Today's target is the SEL1-like repeat protein from an unclassified Acinetobacter, and its sequence is MNKKTILALCLSAVFLMACSSKEQREFKSALKIAQSGDATAQMKVGDLYLSGTGTEQNIEQSVHWYKAAADQGTTVAFAWLMTQAYQGNSHADQVIRKMQQDGNIFLAHWVLDLAKKNS
The binder is a nanobody, numbered straight along the chain shown, and it started as QVQLVESGGGLVQPGGSLRLSCAASGSISSLFVVGWYRQAPGEQRESVASMFFNGITFYADSVKGRFTISRDNAKNTVALQMNSLKPEDTAVYYCHAAKFYGYDIESYWGQGTQVTVSS

Predicted complex (target, then binder):
């Protein structure tokens, strides 16, 4: 490879490393807050996993963190999970089915609220 | 666009049974949720039973154990089996369906069928 080709590859790698490093720090910070039980941070981590921002894209981990927020009664997280399941996300579908099987009270309340808004 | 046509309403004695049926003009397997609402005179419309695209069902506490929602995807019908009917179940019953259009939920309603529970 000539010097121009090596330089172009190095510049691309440096740009990716710098962007990845900043996004990785932001992801790790959000993850720490999510692990402490903050539902908003849990949904943010879910979004970062879904988009692959600051971390490798991981659909299953995205659903895992949204489930954690939903398990705390976060209405937005239930809406997200059900919408994802409707759009073909099999991990979200499995989570919703399991939550119904387990008699999750927050899921039941969310469905009743949704029905009222649709009337 | 989905059109909904209800049948099966009527007059019944307390403790009796009725089966409501709702025929849909489109595939109900592709709808986000299908279900039944009811409205008594002077009251707001309330959810009775719902079935989501993935088969998850929900019932109002007042009808749980007495009412059963079901669907037949091949016939494009949704049914509500109503057992152990009480005067408090007297209402107009509406078939409902909802569909996702990207960010929007679009609701479709039947015209309603009267259920009267009286001795």
């Amino acid at each position: 490879m000539n010097k121009k080709t090596i330089l172009a590859l190095c510049l691309s790698a440096v740009f990716l490393m710098a962007c990845s490093s900043k996004e990785q720090r932001e992801f790790k910070s959000a993850l720490k807050i999510a692990q402490s039980g903050d539902a908003t941070a849990q949904m943010k981590v879910g979004d970062l996993y879904l988009s692959g921002t600051g971390t490798e894209q991981n659909i299953e981990q995205s659903v895992h963190w949204y489930k954690a927020a939903a398990d705390q009664g976060t209405t937005v997280a239930f809406a997200w999970l059900m919408t994802q399941a409707y759009q073909g996300n099999s991990h979200a579908d499995q989570v919703i089915r399991k939550m119904q099987q387990d008699g999750n009270i927050f899921l039941a309340h969310w469905v009743l609220d949704l029905a009222k808004k649709n009337s | 666009q989905v059109q909904l046509v209800e049948s099966g309403g009527g007059l019944v004695q307390p403790g009796g049974s009725l089966r409501l049926s709702c025929a849909a003009s489109g595939s109900i397997s592709s709808l986000f949720v299908v279900g039944w609402y009811r409205q008594a005179p002077g009251e707001q419309r309330e959810s009775v039973a719902s079935m989501f695209f993935n088969g998850i069902t929900f019932y109002a506490d007042s009808v749980k154990g007495r009412f059963t929602i079901s669907r037949d995807n091949a016939k494009n019908t949704v049914a509500l089996q109503m057992n152990s009917l009480k005067p408090e179940d007297t209402a107009v019953y509406y078939c409902h369906a909802a569909k996702f259009y990207g960010y929007d939920i679009e609701s479709y309603w039947g015209q309603g069928t009267q259920v009267t529970v009286s001795s």
Every structure and every binding effect I describe was computed; none was measured at the bench.

The first variant carried one mutation, His96Thr, in CDR3. In the starting design His96 had no lasting contact with the target. Under His96Thr, predicted affinity for the target went down, so the starting design remained the incumbent. The model could not settle on a reliable pose for this variant, so there were no contacts to explain the drop.

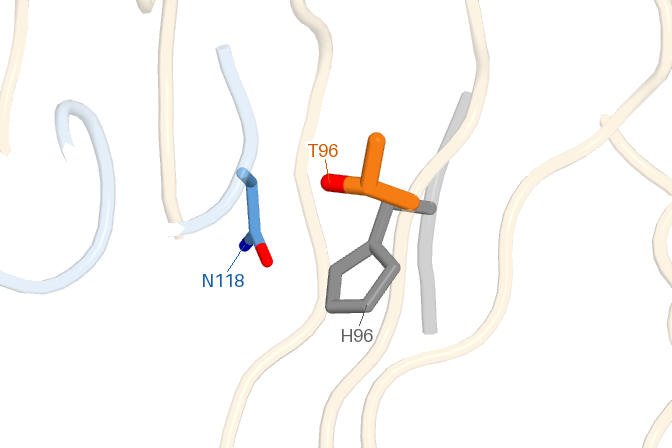
Close-up of His96Thr near the target's Asn118, with the old side chain in gray, the new one in orange and the target in blue. Only one of the repeated predictions is pictured each time, with dashes for its possible hydrogen bonds; the description keeps to bonds found in a majority of the models.

Next came Phe52Leu, in CDR2. Phe52 lay against the target's Met82, Trp110 and Val111. The annotation beside Phe52Leu read: probably a better binder, and by a wide predicted margin. It became the incumbent. Leu52 kept Met82 and Val111 but let go of Trp110. Around it, Tyr37's side chain gained a hydrogen bond to the backbone of Leu112, Asn54 settled on Arg97, and Phe58 reached Leu112. The smaller side chain may have let its neighbours sit closer.

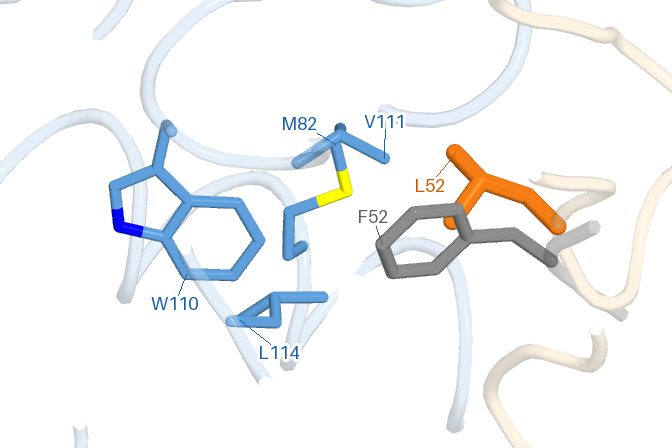
Close-up of Phe52Leu with the target's Met82, Trp110, Val111 and Leu114.

Then three mutations arrived together: Leu31Glu in CDR1, Phe53Ser in CDR2 and Phe100Leu in CDR3. Leu31 had only brushed Tyr86, Phe53 covered Ala85 and Tyr86, and Phe100 sat on Thr83 and Trp110. Against the running best, this triple variant lost heavily on predicted affinity, and the incumbent stood. No trustworthy pose came out. The set removed greasy surface and added a charge, which plausibly hurt, but the shares can't be separated.

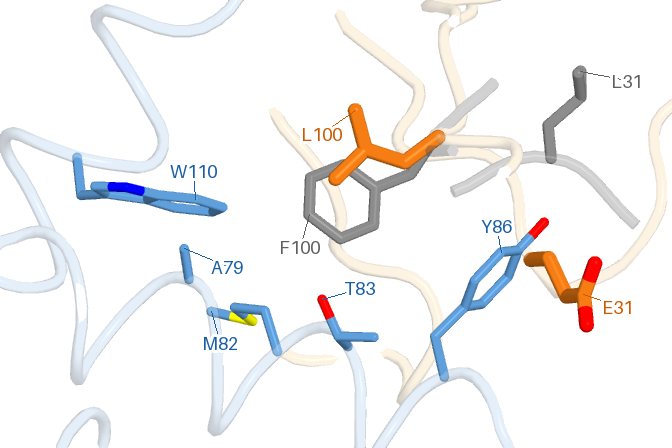
Close-up of Phe100Leu and Leu31Glu, the variant laid onto the earlier design's pose, with the target's Ala79, Met82, Thr83, Tyr86 and Trp110.

The following variant paired Leu52Phe with Ile105Val, in CDR3. Leu52 rested on Met82 and Val111, and Ile105 on Leu114 and Asn118. Under Leu52Phe plus Ile105Val, predicted affinity for the target went down a long way, and the pair was dropped. Phe52 touched Trp110 again, while Val105 kept only Leu114. The Tyr37 hydrogen bond to Leu112 vanished, as did Asn54's contact with Arg97 and Phe58's with Leu112. Phenylalanine's bulk may have disturbed those neighbours, though Val105 could share the blame.

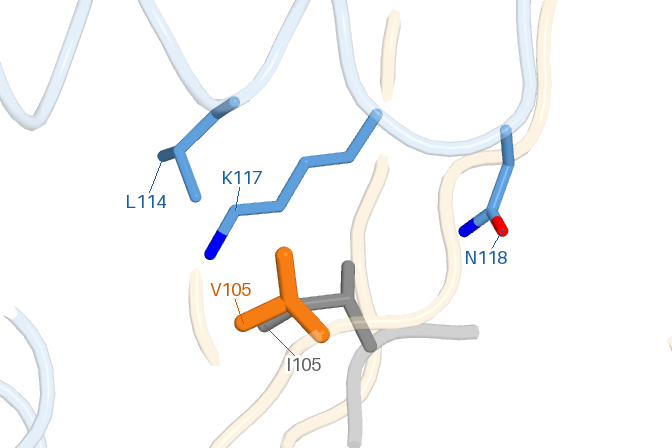
Close-up of Ile105Val with the target's Leu114, Lys117 and Asn118.

Leu31Glu then appeared on its own. Leu31 still did no more than graze Tyr86. The annotation for Leu31Glu: probably a worse binder, by a plain predicted margin. The incumbent kept its leucine. Glu31 did lie against Tyr86, but Phe32 came away from both Met82 and Tyr86, and Ser30 lost its backbone hydrogen bond to Tyr86. Phe53 picked up Met82 and Tyr103 picked up Val76. A charge here seems a poor trade for the greasy contacts of Phe32.

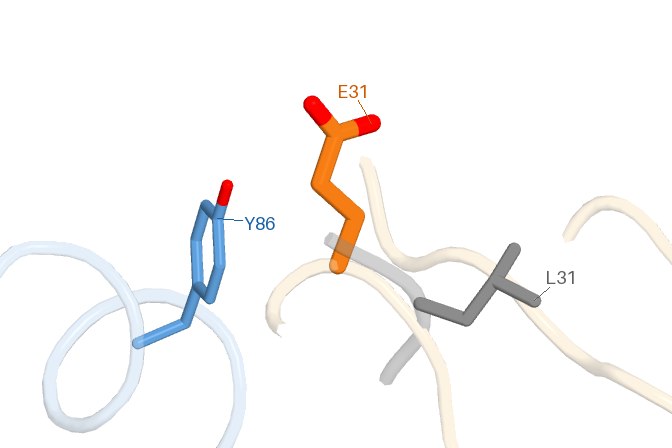
Close-up of Leu31Glu with the target's Tyr86, the old binder laid onto the new pose.

Val34Met, in CDR1, and Ile56Leu, in CDR2, came as a pair. Val34 had no lasting contact with the target; Ile56 sat on Ile96, Arg97 and Gln100. Against the running best, the Val34Met, Ile56Leu variant won on predicted affinity, plainly, and both mutations were carried forward. Leu56 held the same three residues and Met34 still touched nothing steadily. The one new contact was a backbone hydrogen bond from Ser29 to Tyr86. That hardly explains the gain, and the pair can't be split.

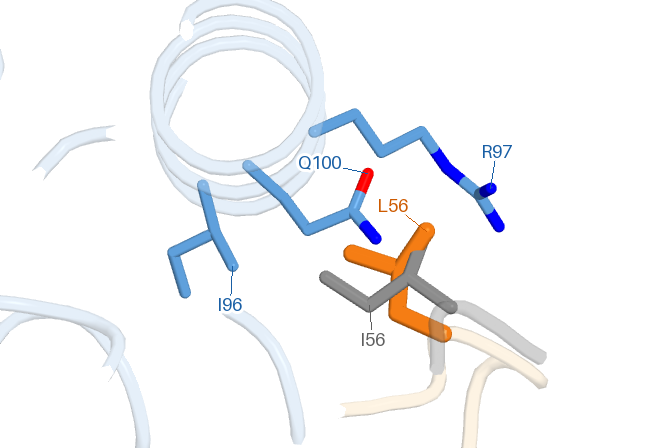
Close-up of Ile56Leu with the target's Ile96, Arg97 and Gln100.

The next variant held Phe53Gly, Gly102Pro and Tyr103His, the last two in CDR3. Phe53 covered Ala85 and Tyr86, Gly102 skimmed Thr83, and Tyr103 rested on Trp80. Under these three mutations, predicted affinity for the target went down sharply, and none was kept. Gly53 merely skimmed Tyr86, while Pro102 and His103 both turned to Val76. Phe32 lost Leu114, and Phe100 swapped Thr83 for Leu114. Glycine has no side chain to cover Tyr86, a likely part of the loss.

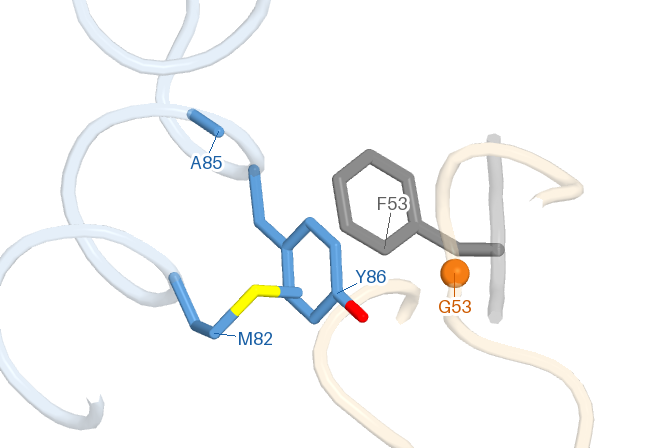
Close-up of Phe53Gly with the target's Met82, Ala85 and Tyr86.

Three CDR2 mutations followed: Phe53Trp, Leu56Phe and Thr57Asn. Phe53 was on Ala85 and Tyr86, Leu56 on Ile96, Arg97 and Gln100, and Thr57 made a backbone hydrogen bond to Gln100. The annotation for the trio: probably a worse binder, a plain predicted loss. The incumbent was unchanged. Trp53 added Met82 and Phe56 kept its partners, but Asn57 lost its hydrogen bond. Asn54 lost its hydrogen bonds to Asp93 and Arg97, and Phe32 left Met82. The extra aromatic bulk may have cost those polar contacts.

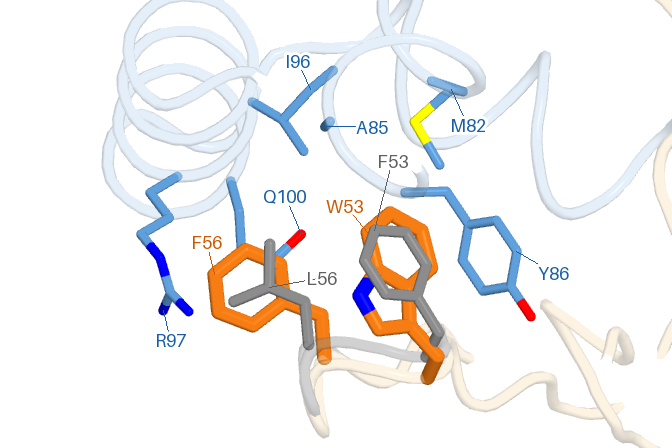
Close-up of Leu56Phe and Phe53Trp with the target's Met82, Ala85, Tyr86, Ile96, Arg97 and Gln100.

His96Thr returned, now with Tyr103Arg and Ser107Thr, all in CDR3. In this incumbent His96 sat on Ala115, Tyr103 on Trp80, and Ser107 just brushed Ala115. Against the running best, this triple variant won on predicted affinity, plainly, and became the incumbent. Thr96 kept Ala115, Arg103 touched nothing steadily, and Thr107 packed against Ala115 and Asn118. Tyr37's side chain gained hydrogen bonds to the backbone of Asp113 and Lys116 and contact with Lys116. Val33 lost Leu114, and Ser47 lost its hydrogen bond to Leu112's backbone. Threonine's extra methyl may have helped at 107, but nothing isolates it.

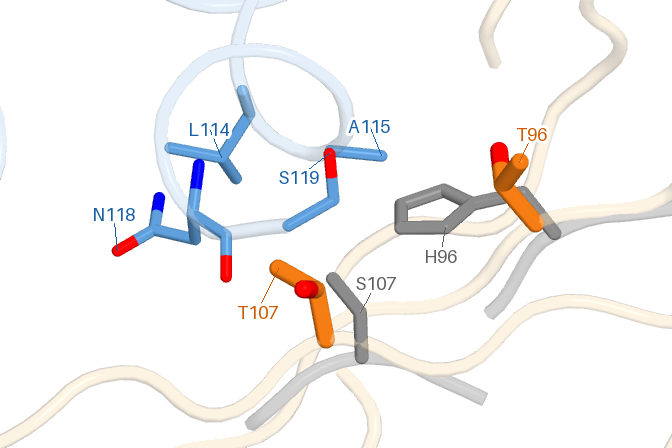
Close-up of Ser107Thr and His96Thr with the target's Leu114, Ala115, Asn118 and Ser119.

Another triple put earlier residues back: Met34Val, Leu52Phe and Thr107Ser. Met34 had no steady contact, Leu52 lay on Met82 and Val111, and Thr107 on Ala115 and Asn118. Under this set, predicted affinity for the target went down by a large step, so all three incumbent residues stayed. The model gave no dependable pose, leaving the contacts silent on the cause.

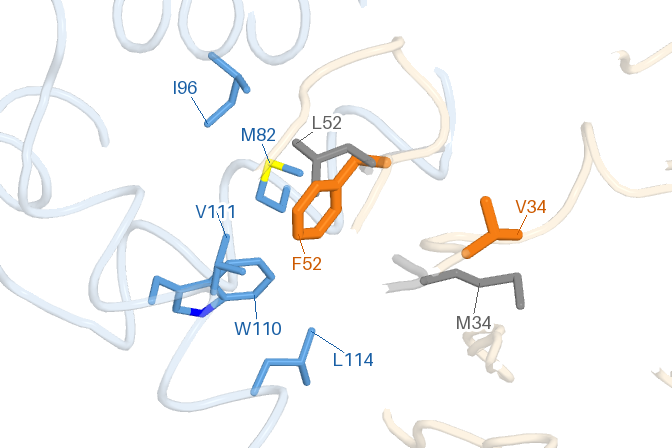
Close-up of Leu52Phe and Met34Val with the target's Met82, Ile96, Trp110, Val111 and Leu114.

Phe32Tyr, Phe100Gln and Asp104Glu came next. Phe32, in CDR1, touched Met82, Tyr86, Trp110 and Leu114; Phe100 touched Met82, Thr83 and Tyr86; Asp104 had no steady partner. The annotation for the three: probably a worse binder, with a large predicted drop. They were set aside. Tyr32 lost Trp110, Gln100 only skimmed Thr83, and Glu104 stayed idle. Val33 gained Leu114, but Tyr37 lost its hydrogen bond to Ala115's backbone. Polar groups replacing greasy surface would fit the result.

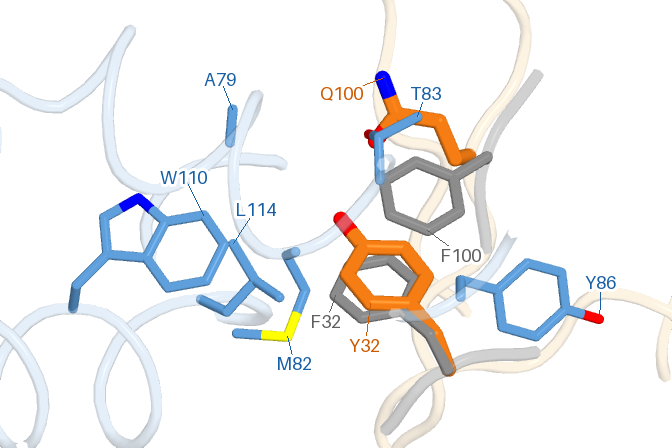
Close-up of Phe32Tyr and Phe100Gln with the target's Ala79, Met82, Thr83, Tyr86, Trp110 and Leu114.

Then Ser30Val, Leu52Phe and Phe100Tyr, together. Ser30 grazed Tyr86, while Leu52 and Phe100 held the contacts I've just described. Against the running best, this variant lost on predicted affinity, and badly; the incumbent stood. The whole pose shifted. Val30 touched nothing steadily, Phe52 moved onto Phe78 and Met82, and Tyr100 onto Ala79. Phe32 gained Ala79 but lost Tyr86 and Leu114, and Ser29's hydrogen bond broke. Leu56 met Met82, and Arg103 formed a salt bridge with Asp47. With so much moving, no single mutation can be blamed.

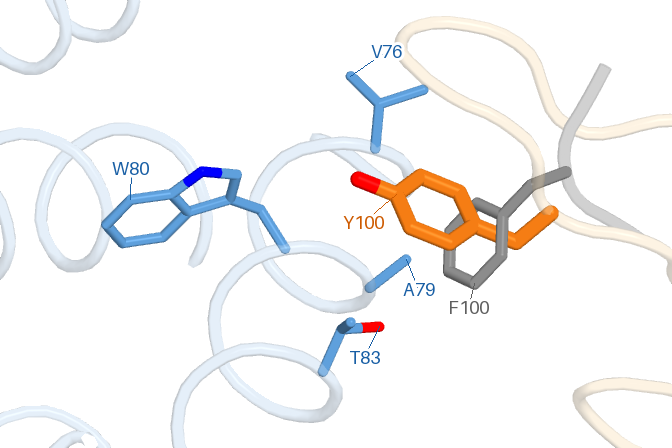
Close-up of Phe100Tyr with the target's Val76, Ala79, Trp80 and Thr83, the old binder laid onto the new pose.

The next set was Ser30Ile, Tyr59Phe and Phe100Leu. Ser30 skimmed Tyr86, Tyr59 in CDR2 skimmed Leu112, and Phe100 covered Met82, Thr83 and Tyr86. Under this set, predicted affinity for the target went down, plainly but not drastically, and nothing was adopted. Ile30 took over the backbone hydrogen bond to Tyr86 from Ser29, and Phe59 was no closer than before. Val33 and Ser47 each gained a contact. Leu100, though, kept only Thr83, and its missing ring may account for some of the loss.

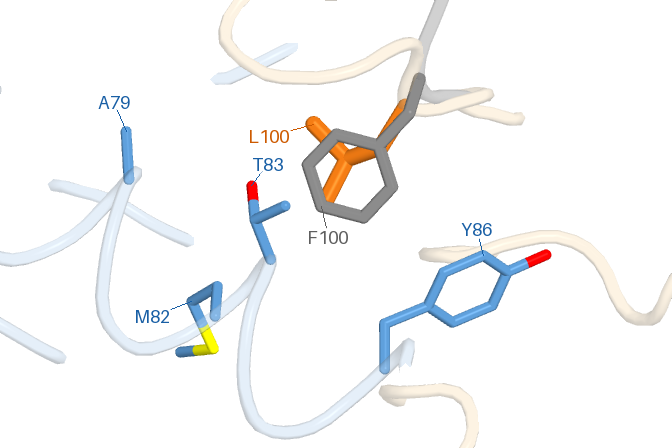
Close-up of Phe100Leu with the target's Ala79, Met82, Thr83 and Tyr86.

Phe100Gln then stood alone, starting from the same three contacts. The annotation for Phe100Gln: probably a worse binder, again by a large predicted margin. Phe100 stayed. Gln100 held only Thr83, although Val33 gained Leu114. A polar amide is likely a poor replacement for a greasy ring beside Met82 and Tyr86.

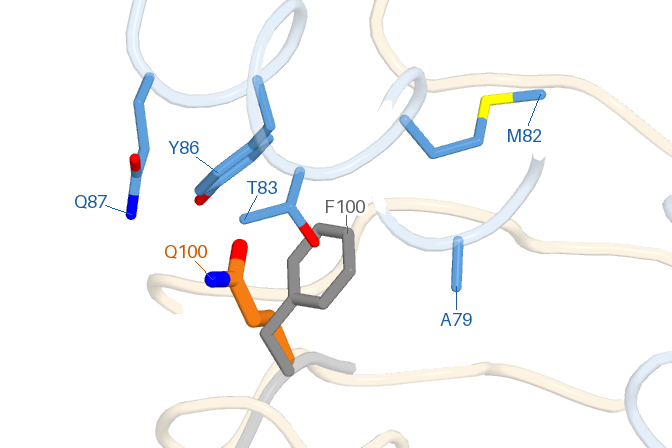
Close-up of Phe100Gln with the target's Ala79, Met82, Thr83, Tyr86 and Gln87.

Leu31Glu was back as a single mutation on the newer incumbent, where Leu31 again just grazed Tyr86. Against the running best, the Leu31Glu variant lost on predicted affinity, this time by a lot, and leucine remained. Glu31 lay on Tyr86, and Val33, Tyr37 and Ser47 each gained a contact. But Phe32 left Met82 and Tyr86, and Ser29's backbone hydrogen bond went too. Once more, the charge came with the loss of Phe32's greasy contacts.

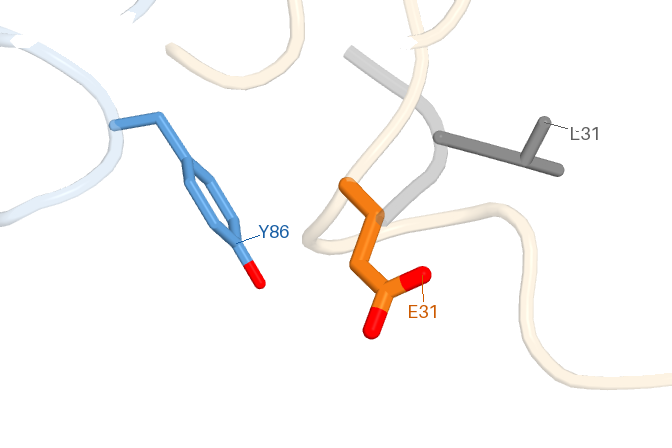
Close-up of Leu31Glu with the target's Tyr86.

Ser29Glu, Ser30Asp and Leu52Ile followed. Ser29 gave the backbone hydrogen bond to Tyr86, Ser30 skimmed that residue, and Leu52 sat on Met82 and Val111. Under these three, predicted affinity for the target held steady, and the incumbent was retained. Glu29 lost its contact, but Asp30 hydrogen-bonded to Tyr86 through both backbone and side chain. Ile52 kept both partners, and Phe53 added Met82. Similar greasy size at 52 and a replacement contact at Tyr86 could explain the balance.

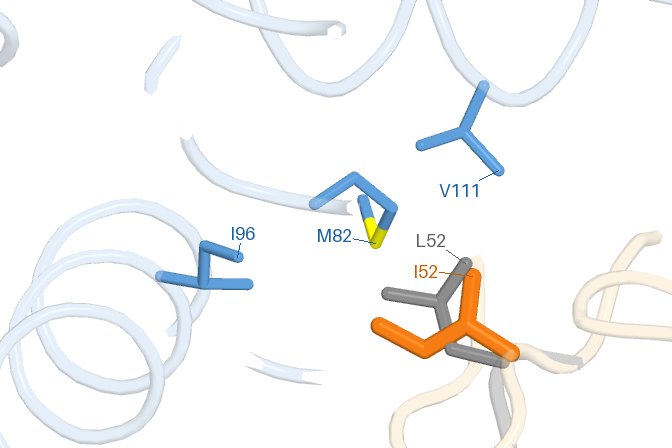
Close-up of Leu52Ile with the target's Met82, Ile96 and Val111.

Leu52Val, Phe53Tyr and Phe58Leu made up another CDR2 set. Leu52 and Phe53 had their usual partners, and Phe58 spanned Gln100, Leu107, Ala108, Val111 and Leu112. The annotation for this set: probably a worse binder, by a large predicted margin. All three were left behind. Val52 lost Met82, and Leu58 lost Gln100 and Leu107. Tyr53 gained a hydrogen bond to Asp93, but Asn54 lost its own there and its backbone one to Arg97. Smaller side chains at 52 and 58 probably left less greasy cover.

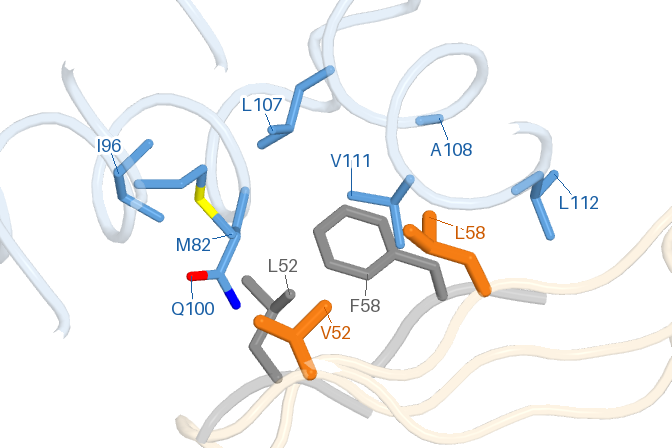
Close-up of Phe58Leu and Leu52Val with the target's Met82, Ile96, Gln100, Leu107, Ala108, Val111 and Leu112.

Phe100Tyr came by itself, with Phe100 on Met82, Thr83 and Tyr86 as before. Against the running best, the Phe100Tyr variant lost on predicted affinity, by a wide margin, and phenylalanine held its place. Tyr100 kept Thr83 and Tyr86 and even gained a hydrogen bond to Gln87, but it lost Met82. The added hydroxyl may simply be unwelcome in a greasy spot.

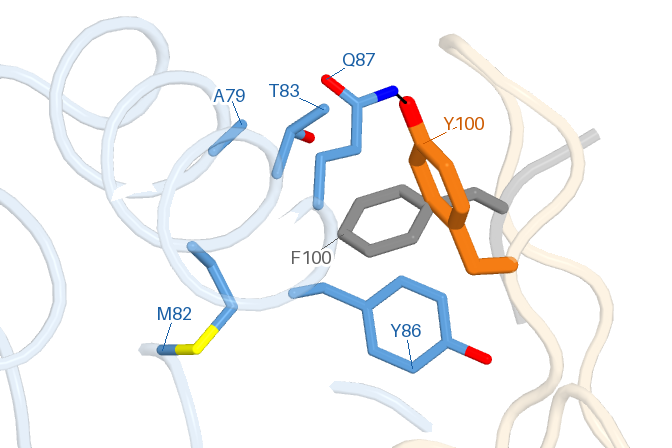
Close-up of Phe100Tyr with the target's Ala79, Met82, Thr83, Tyr86 and Gln87.

Phe32Asp was also a single mutation, replacing the ring on Met82, Tyr86, Trp110 and Leu114. Under Phe32Asp, predicted affinity for the target went down severely, and the incumbent stood. Asp32 just skimmed Met82 and Tyr86. Phe100 moved to Trp110, leaving Thr83 and Tyr86, and a new salt bridge between Arg103 and Asp47 did not make up for it. A small charged group cannot supply the lost greasy surface.

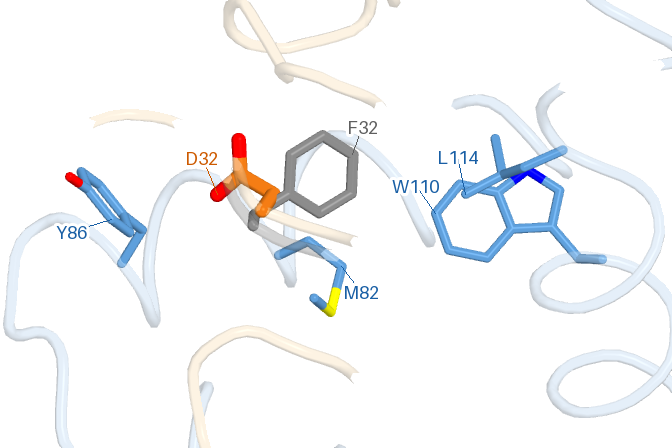
Close-up of Phe32Asp with the target's Met82, Tyr86, Trp110 and Leu114.

So the overall best was the variant with His96Thr, Tyr103Arg and Ser107Thr, built on Phe52Leu, Val34Met and Ile56Leu. It was predicted to bind far better than the start, and its sequence is QVQLVESGGGLVQPGGSLRLSCAASGSISSLFVMGWYRQAPGEQRESVASMLFNGLTFYADSVKGRFTISRDNAKNTVALQMNSLKPEDTAVYYCTAAKFYGRDIETYWGQGTQVTVSS

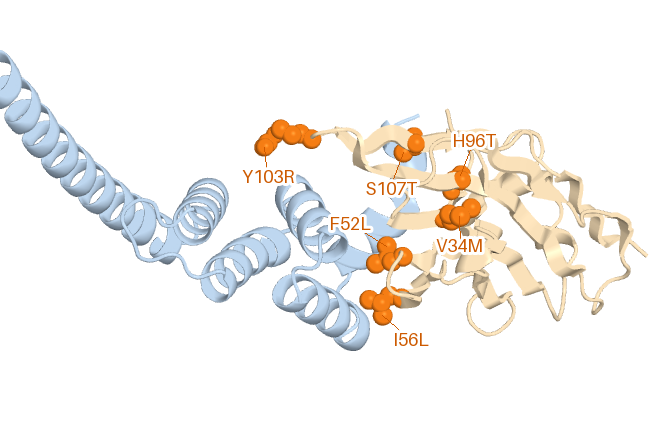
The whole final complex, target in pale blue and binder in pale orange, with the side chains that differ from the start as orange spheres.

What did this target want, then, as far as the predictions go? Above all, greasy side chains over the patch around Met82, Tyr86, Trp110 and Val111. They favored phenylalanine at 32 and 100. At 100, glutamine and tyrosine each failed alone, and leucine lost in both mixed sets. At 52 they favored leucine: isoleucine was tolerated in a mixed set, while phenylalanine, and valine in company, fared worse. Phenylalanine at 53 outlasted serine, glycine, tryptophan and tyrosine, though never in a clean single test. Leucine at 56 and phenylalanine at 58 look sensible, with the same caveat.

Around that patch, the final model kept polar anchors: Asn54 to Asp93 and Arg97, Thr57's backbone to Gln100, and Tyr37's side chain to the backbone between Leu112 and Lys116. None was tested alone. Threonines at 96 and 107 suited Ala115 as part of a winning set, yet threonine at 96 had lost by itself in the starting design, so context matters.

What the predictions advise against is a charge at 31 or 32, a polar group at 100, even one that finds a hydrogen bond, and phenylalanine's bulk at 52.